# Editing an antibody against a bacterial gamma-glutamylcyclotransferase

The target is a bacterial gamma-glutamylcyclotransferase, and the binder is an antibody Fv with a heavy chain (HC) and a light chain (LC).

Target sequence: MHDAFHLFTYGSLRSGAAPARSLLRPCHRVGDGVVRGTLYDVGEYPALLLSGDDAVRGEIWRCPAGRLRELDRYEGVAEGLFRRAAVVVDGLACWVYVAGPRLGPRLVPEARVG

Starting design: VH: QVQLQQSGAELARPGASVKLSCKASGYTDTYYAMSWVKQRTGQGLEWIGENDLDYGDTYHNEKFRGKATLTADKSSSTAYVQLSSLTSEDSAVYFCARSEDYRYLQYWGQGTLVTVSA VL: DVLMTQTPLSLPVSLGDQASISCRSSQSLGLRFSPSPLEWYLQKPGQSPKLLIYKASNRASGVPDRFSGSGSGTDFTLKISRVEAEDLGVYYCFQYLHEPDTFGGGTKLEIK

A model of the two together, with the target as the first chain:
Amino acid sequence: MHDAFHLFTYGSLRSGAAPARSLLRPCHRVGDGVVRGTLYDVGEYPALLLSGDDAVRGEIWRCPAGRLRELDRYEGVAEGLFRRAAVVVDGLACWVYVAGPRLGPRLVPEARVG
Amino acid sequence: QVQLQQSGAELARPGASVKLSCKASGYTDTYYAMSWVKQRTGQGLEWIGENDLDYGDTYHNEKFRGKATLTADKSSSTAYVQLSSLTSEDSAVYFCARSEDYRYLQYWGQGTLVTVSA
Amino acid sequence: DVLMTQTPLSLPVSLGDQASISCRSSQSLGLRFSPSPLEWYLQKPGQSPKLLIYKASNRASGVPDRFSGSGSGTDFTLKISRVEAEDLGVYYCFQYLHEPDTFGGGTKLEIK
């Protein structure tokens, strides 16, 4: 086996969505999971903050290490749209994409998914 | 060098099944999947599906669900497609092609001709 | 299914001409900040397809720089700056964003 990482997805990278099909194609869906935080609907997609205690449901994927650069590019990490953060989901270390600085002004109470 | 060697031509009667193979050699240690593509004589290319040789995950074109079954043997680096309930519409050349991260379908096998005749 | 419409269906040329082949998808192939998962293949008679362009605009290893790909959204173009005899055959575009993966119908590049 090659070096790999786990990814928690809760938005457009979930199974059944077009981006997940293309970007997660070399990845393997491990199962479902829950992350504690606050989820916002910013119009085009959801955005997560890890502050807060809401149950945010999603999927866990196992991906080859080389995939990380492509996922960072898709999520606009260099552009400040999303930021890659570490979480533990049911004892498993995962990466997750959380709201980056560009989304900050959109994370208003009215946008909170509830 | 990565090379994909496909099994030889098949002549089959309607209603029969055939199982085609595609053996990869010169493999590196990257994750990959094997795709299958159909081409009827003088016609275009159709994607059948793919499977991951590491985990066995499969993705099918719904047009071929029930017609084409994708399997793989990781230990021999061989992928298979089984075509069932053959009709004349299944007469075609079948290609395997290896999917890679940046260059999807970078390497192609030579193709296997399947002829279905009464 | 995403329909990939190629034009023209047949493109007669003289050697040394420029050639331009269009591929239009029935749905957007946009992918935020990522390049579109759109590829171009050449199939010469009796041969397997060969990858020319991946991710809309990147030349595959060994492909001459007279080939270039461009486009975004629903509209993609393959250009050949100076056609050579080895370039003759059928060109296919291919998308792998939307399930199922789909090929265009092909464009035959042939001598006038």

The site is largely helical and rich in arginine, centered on target residues 19–28 and 62–82. Numbering runs sequentially along each chain, and residues marked HC or LC are the antibody's. Every structure and outcome here comes from computation, with no experimental test.

## HC Asp101Glu/Tyr102Leu

HC Asp101 forms a salt bridge with target Arg67, while HC Tyr102 grazes target Glu70. What would you expect from a longer acid beside a leucine?

Expect stronger binding, the model says, so both edits are kept. HC Glu101 gives up the salt bridge but lies against target Gly66 and hydrogen-bonds to Arg67 through its own backbone. HC Leu102 rests on target Glu70. A closer fit may explain the gain, though either edit could be responsible.

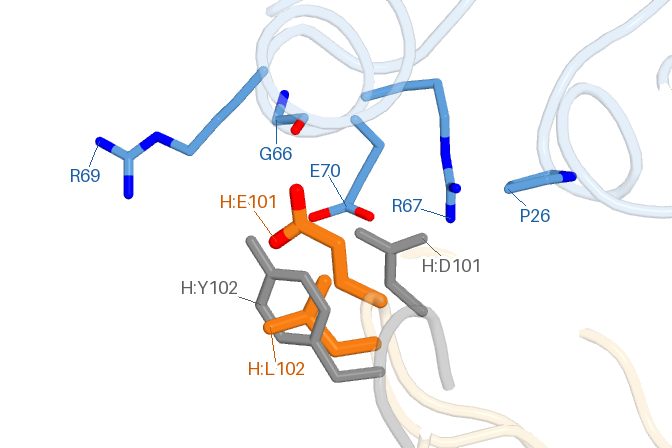
HC Asp101Glu/Tyr102Leu near target Gly66, Arg67 and Glu70, with old side chains gray, new ones orange and target residues blue. Here and below, any dashes link polar atoms that lie close in one sampled model; the text counts only contacts that most of the models share.

## HC Glu101Asp and LC Tyr96Asn/Leu97Phe

HC Glu101 meets target Gly66 and Arg67, LC Tyr96 brushes target Arg21, Ser22 and Arg25, and LC Leu97 touches target Ala18. Can we change all three without losing binding?

No, predicted binding drops sharply. HC Asp101 retains those contacts, LC Asn96 just reaches target Ser22, and LC Phe97 lies on target Pro19 and Ser22. Target Arg25 loses HC Tyr104 and gains HC Tyr59 and the like-charged HC Arg103. These shifts single out no culprit.

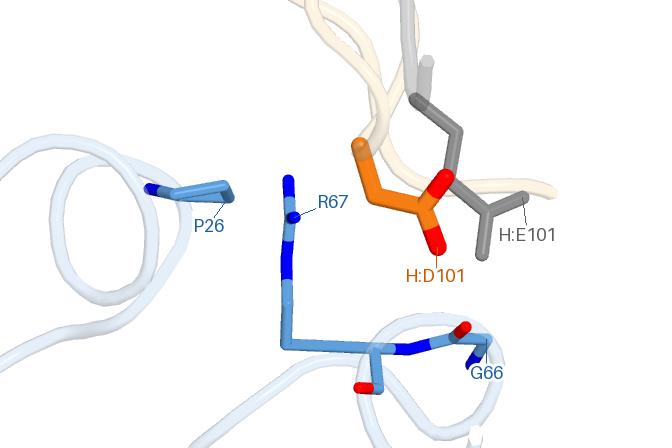
HC Glu101Asp near target Gly66 and Arg67.

## HC Leu102Phe/Tyr104Phe

HC Leu102 rests on target Glu70, and HC Tyr104 both leans on and hydrogen-bonds to target Arg25. Do two phenylalanines compromise binding?

Yes, modelled binding is weaker. HC Phe102 only skims target Gly66 and Glu70, and HC Phe104 finds no lasting contact. The missing hydroxyl and looser packing could both contribute.

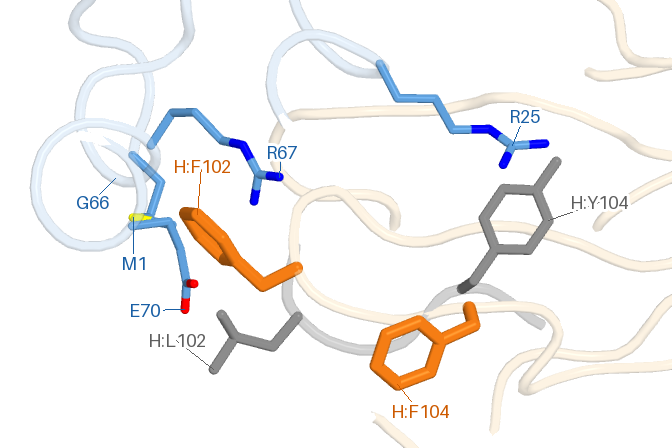
HC Leu102Phe/Tyr104Phe near target Arg25, Gly66 and Glu70.

## HC Asp57His and LC Phe33Glu/Leu97Gly

HC Asp57 hydrogen-bonds to target His28, LC Phe33 covers target Gly76, Glu79 and Leu81, and LC Leu97 touches target Ala18. What should these replacements do?

Expect much weaker binding: the model cannot place the antibody reliably. Plausibly, LC Glu33 trades a packing surface for repulsion from target Glu79, while glycine removes a side chain altogether.

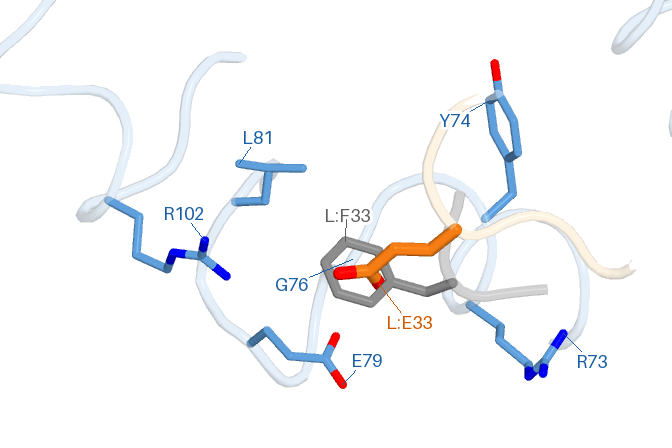
LC Phe33Glu near target Gly76, Glu79 and Leu81.

## HC Tyr31Lys/Tyr104Lys

HC Tyr31 sits against target Pro64, and HC Tyr104 holds target Arg25. Is it safe to make both lysine?

No, predicted binding falls steeply, and no dependable complex emerges. Two rings are gone, and added positive charge probably suits this arginine-rich surface poorly.

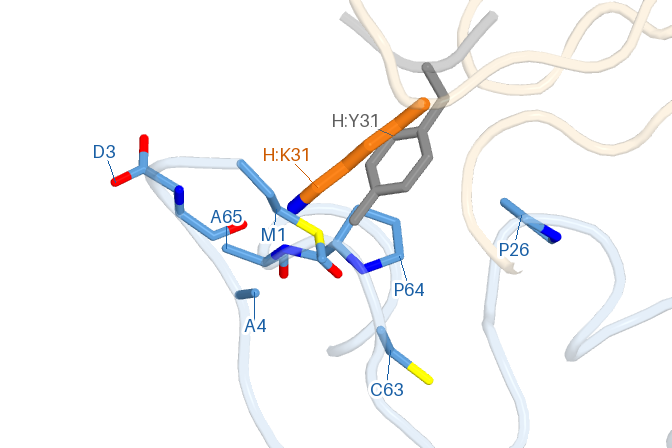
HC Tyr31Lys near target Pro26 and Pro64, with the variant overlaid on the earlier design's pose.

## HC Asp52Glu and LC Gly30Gln/Tyr96Asn

HC Asp52 and LC Gly30 have no lasting target contact, and LC Tyr96 brushes target Arg21, Ser22 and Arg25. Does changing them hurt binding?

It doesn't; predicted binding strengthens, and all three edits carry forward. HC Glu52 and LC Gln30 stay clear of the target, and LC Asn96 just reaches target Ser22. Elsewhere, HC Asp54 gains a hydrogen bond to target His2, and LC Leu97 leaves target Ala18. At target Arg25, HC Trp47 and Arg103 move in as HC Tyr104 lets go.

The benefit may be indirect. Similar changes at Arg25 accompanied the second round's loss, so they cannot explain the outcome alone.

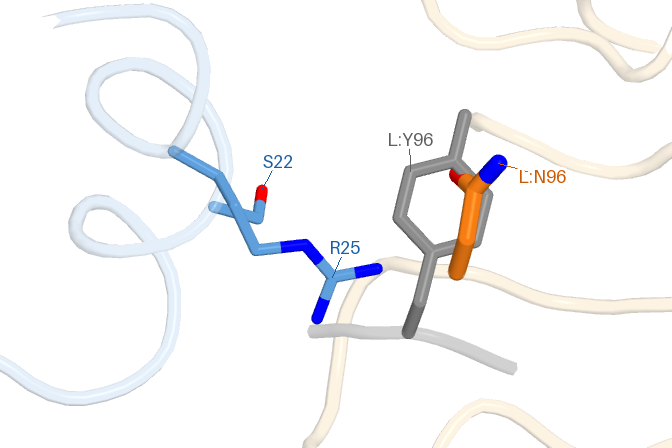
LC Tyr96Asn near target Ser22 and Arg25.

## HC Asp54Ser/Leu102Trp and LC Leu97Phe

HC Asp54 hydrogen-bonds to target His2, HC Leu102 rests on target Glu70, and LC Leu97 now meets target Pro19. What do you expect from a serine and two larger rings?

Expect far weaker binding, with the modelled placement uncertain. Serine may not reach target His2, and the rings may fit poorly where leucines sat.

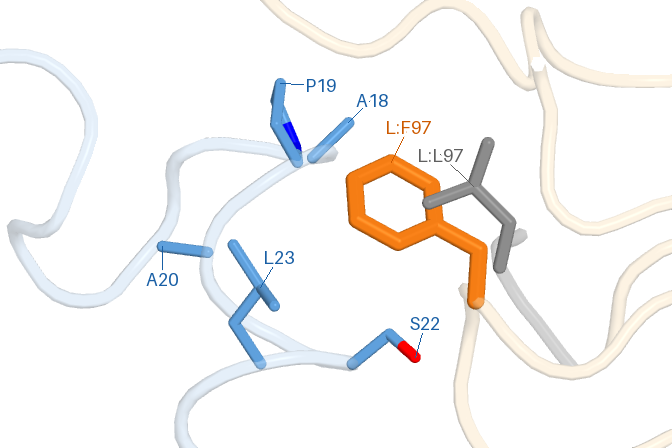
LC Leu97Phe near target Ala18, Pro19 and Ser22.

## HC Asp57Ser and LC Phe33Leu/Ser34Asp

HC Asp57 bonds to target His28, LC Phe33 covers target Gly76, Glu79 and Leu81, and LC Ser34 hydrogen-bonds to the backbone of target Tyr74. Can we swap these without a penalty?

No, computed binding is much poorer, and the docking is unreliable. Leucine offers less surface than phenylalanine, and LC Asp34 may be repelled by target Glu70.

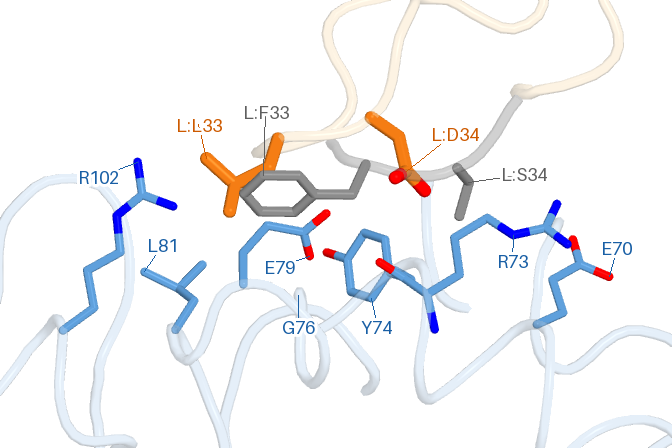
LC Phe33Leu/Ser34Asp near target Glu70, Tyr74, Glu79 and Leu81.

## HC Glu50Tyr/Arg103Tyr

HC Glu50 forms a salt bridge with target Arg25. HC Arg103 lies against target Pro26 and Arg25, despite sharing the latter's charge. Do tyrosines here compromise binding?

Yes, predicted binding declines. HC Tyr50 touches target Arg25 but cannot pair with its charge, HC Tyr103 makes no stable contact, and HC Asp54 releases target His2. These losses seem to outweigh any relief from repulsion.

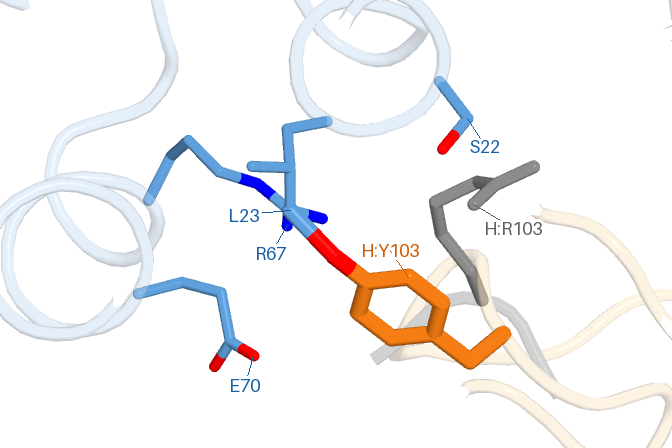
HC Arg103Tyr near target Ser22, Leu23, Arg67 and Glu70, with the old binder overlaid on the new pose.

## LC Ser34Leu/Pro37Ile

LC Ser34 hydrogen-bonds to the backbone of target Tyr74, while LC Pro37 has no lasting contact. What would two branched hydrophobic residues do?

Expect stronger binding, by this prediction, and the pair joins the best design so far. LC Leu34 nestles among target Leu23, Glu70, Arg73 and Tyr74, while LC Ile37 grazes Leu23. LC Arg32 gains a hydrogen bond to target Tyr74, and the LC Leu97 backbone gains one to target Ser22. HC Leu102 and Arg103 stop packing against target Glu70 and Arg25, respectively.

Burying leucine against the nonpolar parts of these side chains may be worth more than serine's bond, although neither edit is tested alone.

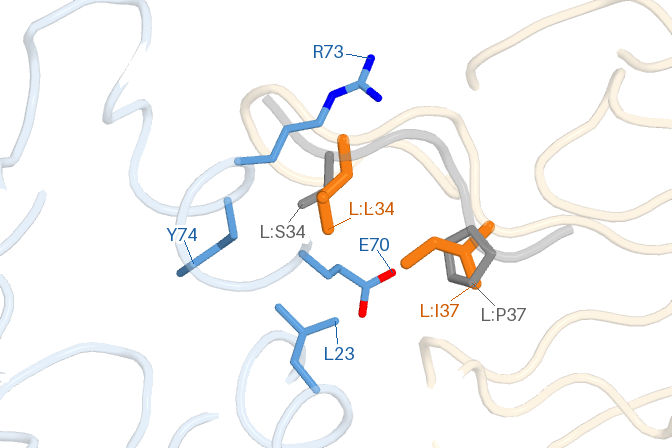
LC Ser34Leu/Pro37Ile near target Leu23, Glu70, Arg73 and Tyr74.

## LC Arg32Ile/Leu34Arg

LC Arg32 pairs with target Glu75, hydrogen-bonds to target Ser12 and Tyr74, and lies against target Tyr45 and Tyr74. LC Leu34 occupies its neighboring patch. Can we safely move the arginine two positions along?

No, predicted binding drops heavily, with no trustworthy pose. Isoleucine cannot supply those polar bonds, and LC Arg34 would probably bring positive charge close to target Arg73.

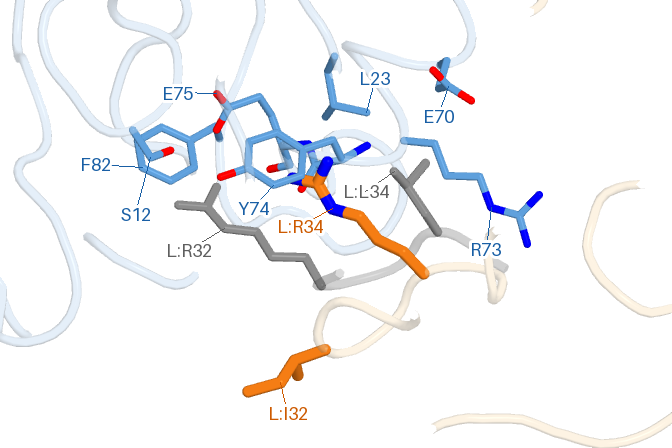
LC Arg32Ile/Leu34Arg near target Ser12, Arg73, Tyr74 and Glu75, with the variant overlaid on the earlier design's pose.

## HC Glu50Asp and LC Leu97Tyr

HC Glu50 pairs with target Arg25, and LC Leu97 meets target Pro19 and Ser22. Do a shorter acid and an added ring impair binding?

Yes, severely, according to the model. HC Asp50 keeps the salt bridge, but LC Tyr97 rests on target Ser22 without the backbone bond or the Pro19 contact. LC Leu31 leaves target Ala20 and LC His98 leaves target Pro19, though LC Glu99 gains target Arg21. Tyrosine may unsettle this corner, but the shorter acid could share the blame.

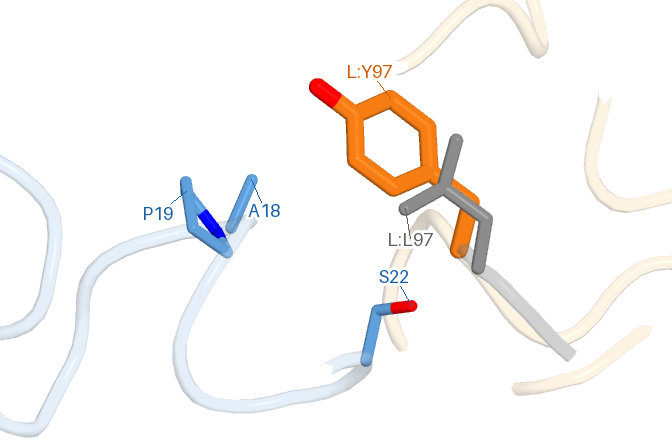
LC Leu97Tyr near target Ala18, Pro19 and Ser22.

## LC Arg32Asn/Glu99Gly

LC Arg32 engages target Ser12, Tyr45, Tyr74 and Glu75, and LC Glu99 forms a salt bridge with target Arg25. What follows if both become small and neutral?

Expect far weaker binding; the model finds no convincing arrangement. Neither replacement can form a salt bridge, which probably loosens both sides of the site.

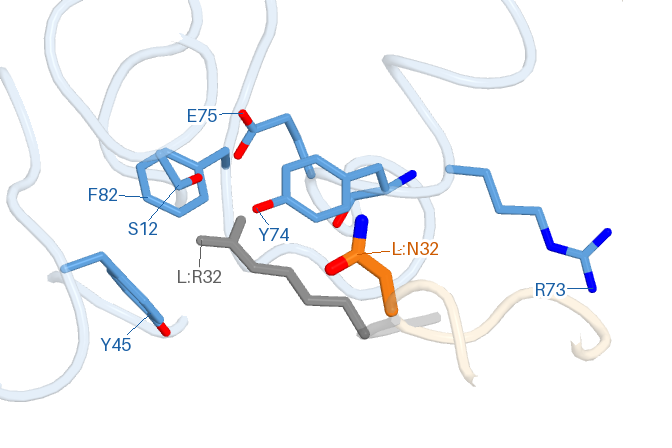
LC Arg32Asn near target Ser12, Tyr45, Tyr74 and Glu75, with the variant overlaid on the earlier design's pose.

## HC Tyr55Thr/Tyr59Thr/Glu101Pro

HC Tyr55 touches target His28 and hydrogen-bonds to target Arg62, HC Tyr59 lies on target Arg21 and Arg25, and HC Glu101 meets target Pro64, Gly66 and Arg67. Can these be shortened without cost?

No, predicted binding is far worse and the pose is in doubt. Threonines probably lack the reach, and proline has neither a backbone NH nor a carboxylate for hydrogen bonding.

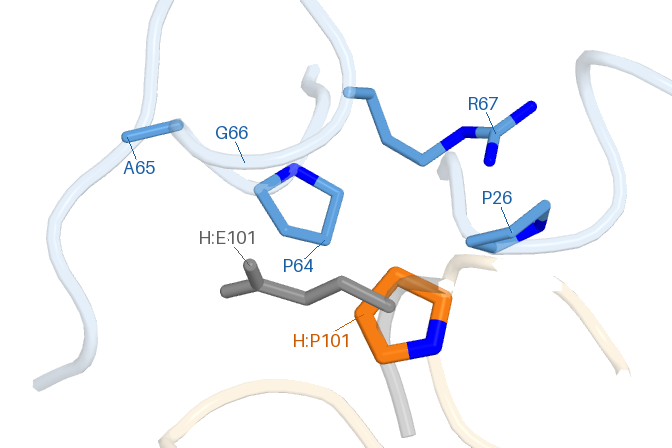
HC Glu101Pro near target Pro64, Gly66 and Arg67, with the variant overlaid on the earlier design's pose.

## HC Tyr55Arg and LC Arg32Lys

HC Tyr55 meets target His28 and Arg62, and LC Arg32 engages target Ser12, Tyr45, Tyr74 and Glu75. Does this pair compromise binding?

Yes, modelled binding is much weaker, with no reliable placement. HC Arg55 may repel target Arg62, while lysine keeps the charge but lacks arginine's flat, hydrogen-bonding head.

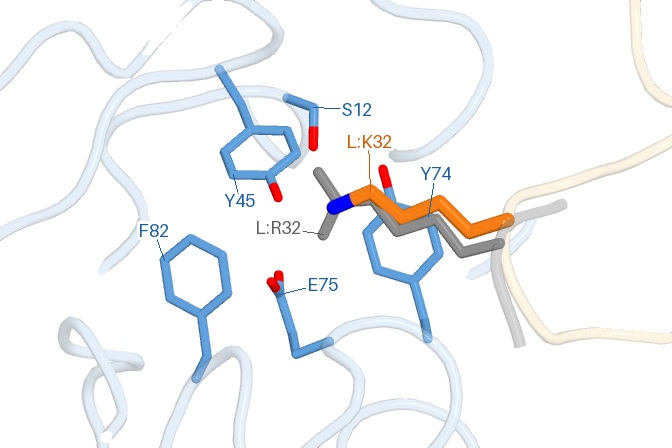
LC Arg32Lys near target Ser12, Tyr45, Tyr74 and Glu75.

## What this target wants

The best design overall comes from the tenth round and carries HC Asp52Glu/Asp101Glu/Tyr102Leu and LC Gly30Gln/Ser34Leu/Pro37Ile/Tyr96Asn. It is predicted to bind far better than the start, with a confidently modelled interface.

Final design: VH: QVQLQQSGAELARPGASVKLSCKASGYTDTYYAMSWVKQRTGQGLEWIGENELDYGDTYHNEKFRGKATLTADKSSSTAYVQLSSLTSEDSAVYFCARSEELRYLQYWGQGTLVTVSA VL: DVLMTQTPLSLPVSLGDQASISCRSSQSLQLRFLPSILEWYLQKPGQSPKLLIYKASNRASGVPDRFSGSGSGTDFTLKISRVEAEDLGVYYCFQNLHEPDTFGGGTKLEIK

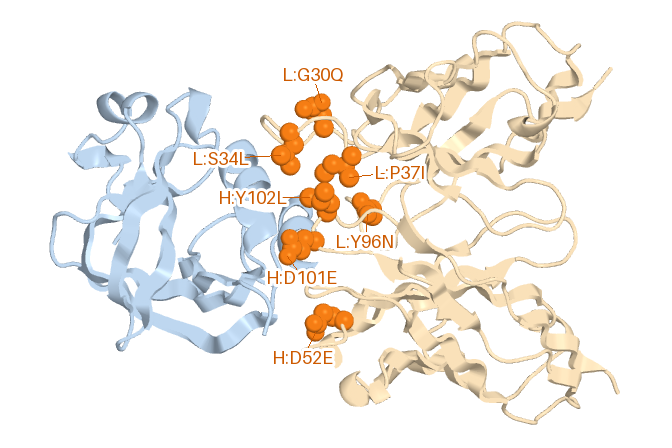
The whole final complex, with the target pale blue, the binder pale orange and side chains that differ from the start as orange spheres.

The edits all came in groups, so preferences at single positions are inferences. Around target Tyr74, the predictions favor arginine at LC 32 to reach target Ser12 and Glu75, an aromatic ring at LC 33, and leucines at LC 31 and 34. Near target Pro19, they favor leucine at LC 97.

They also favor acids around target Arg25, supplied by HC Glu50 and LC Glu99 and Asp101. HC Tyr31, Tyr55 and Tyr59 provide broad packing surfaces, HC Asp54 and Asp57 hydrogen-bond to target His2 and His28, and HC Glu101 fits along target Gly66 and Arg67.

The predictions discourage new positive charge facing the target's arginines, acids at LC 33 or 34, aromatic rings at LC 97 or HC 102, and shortening the side chains that carry salt bridges or broad contacts.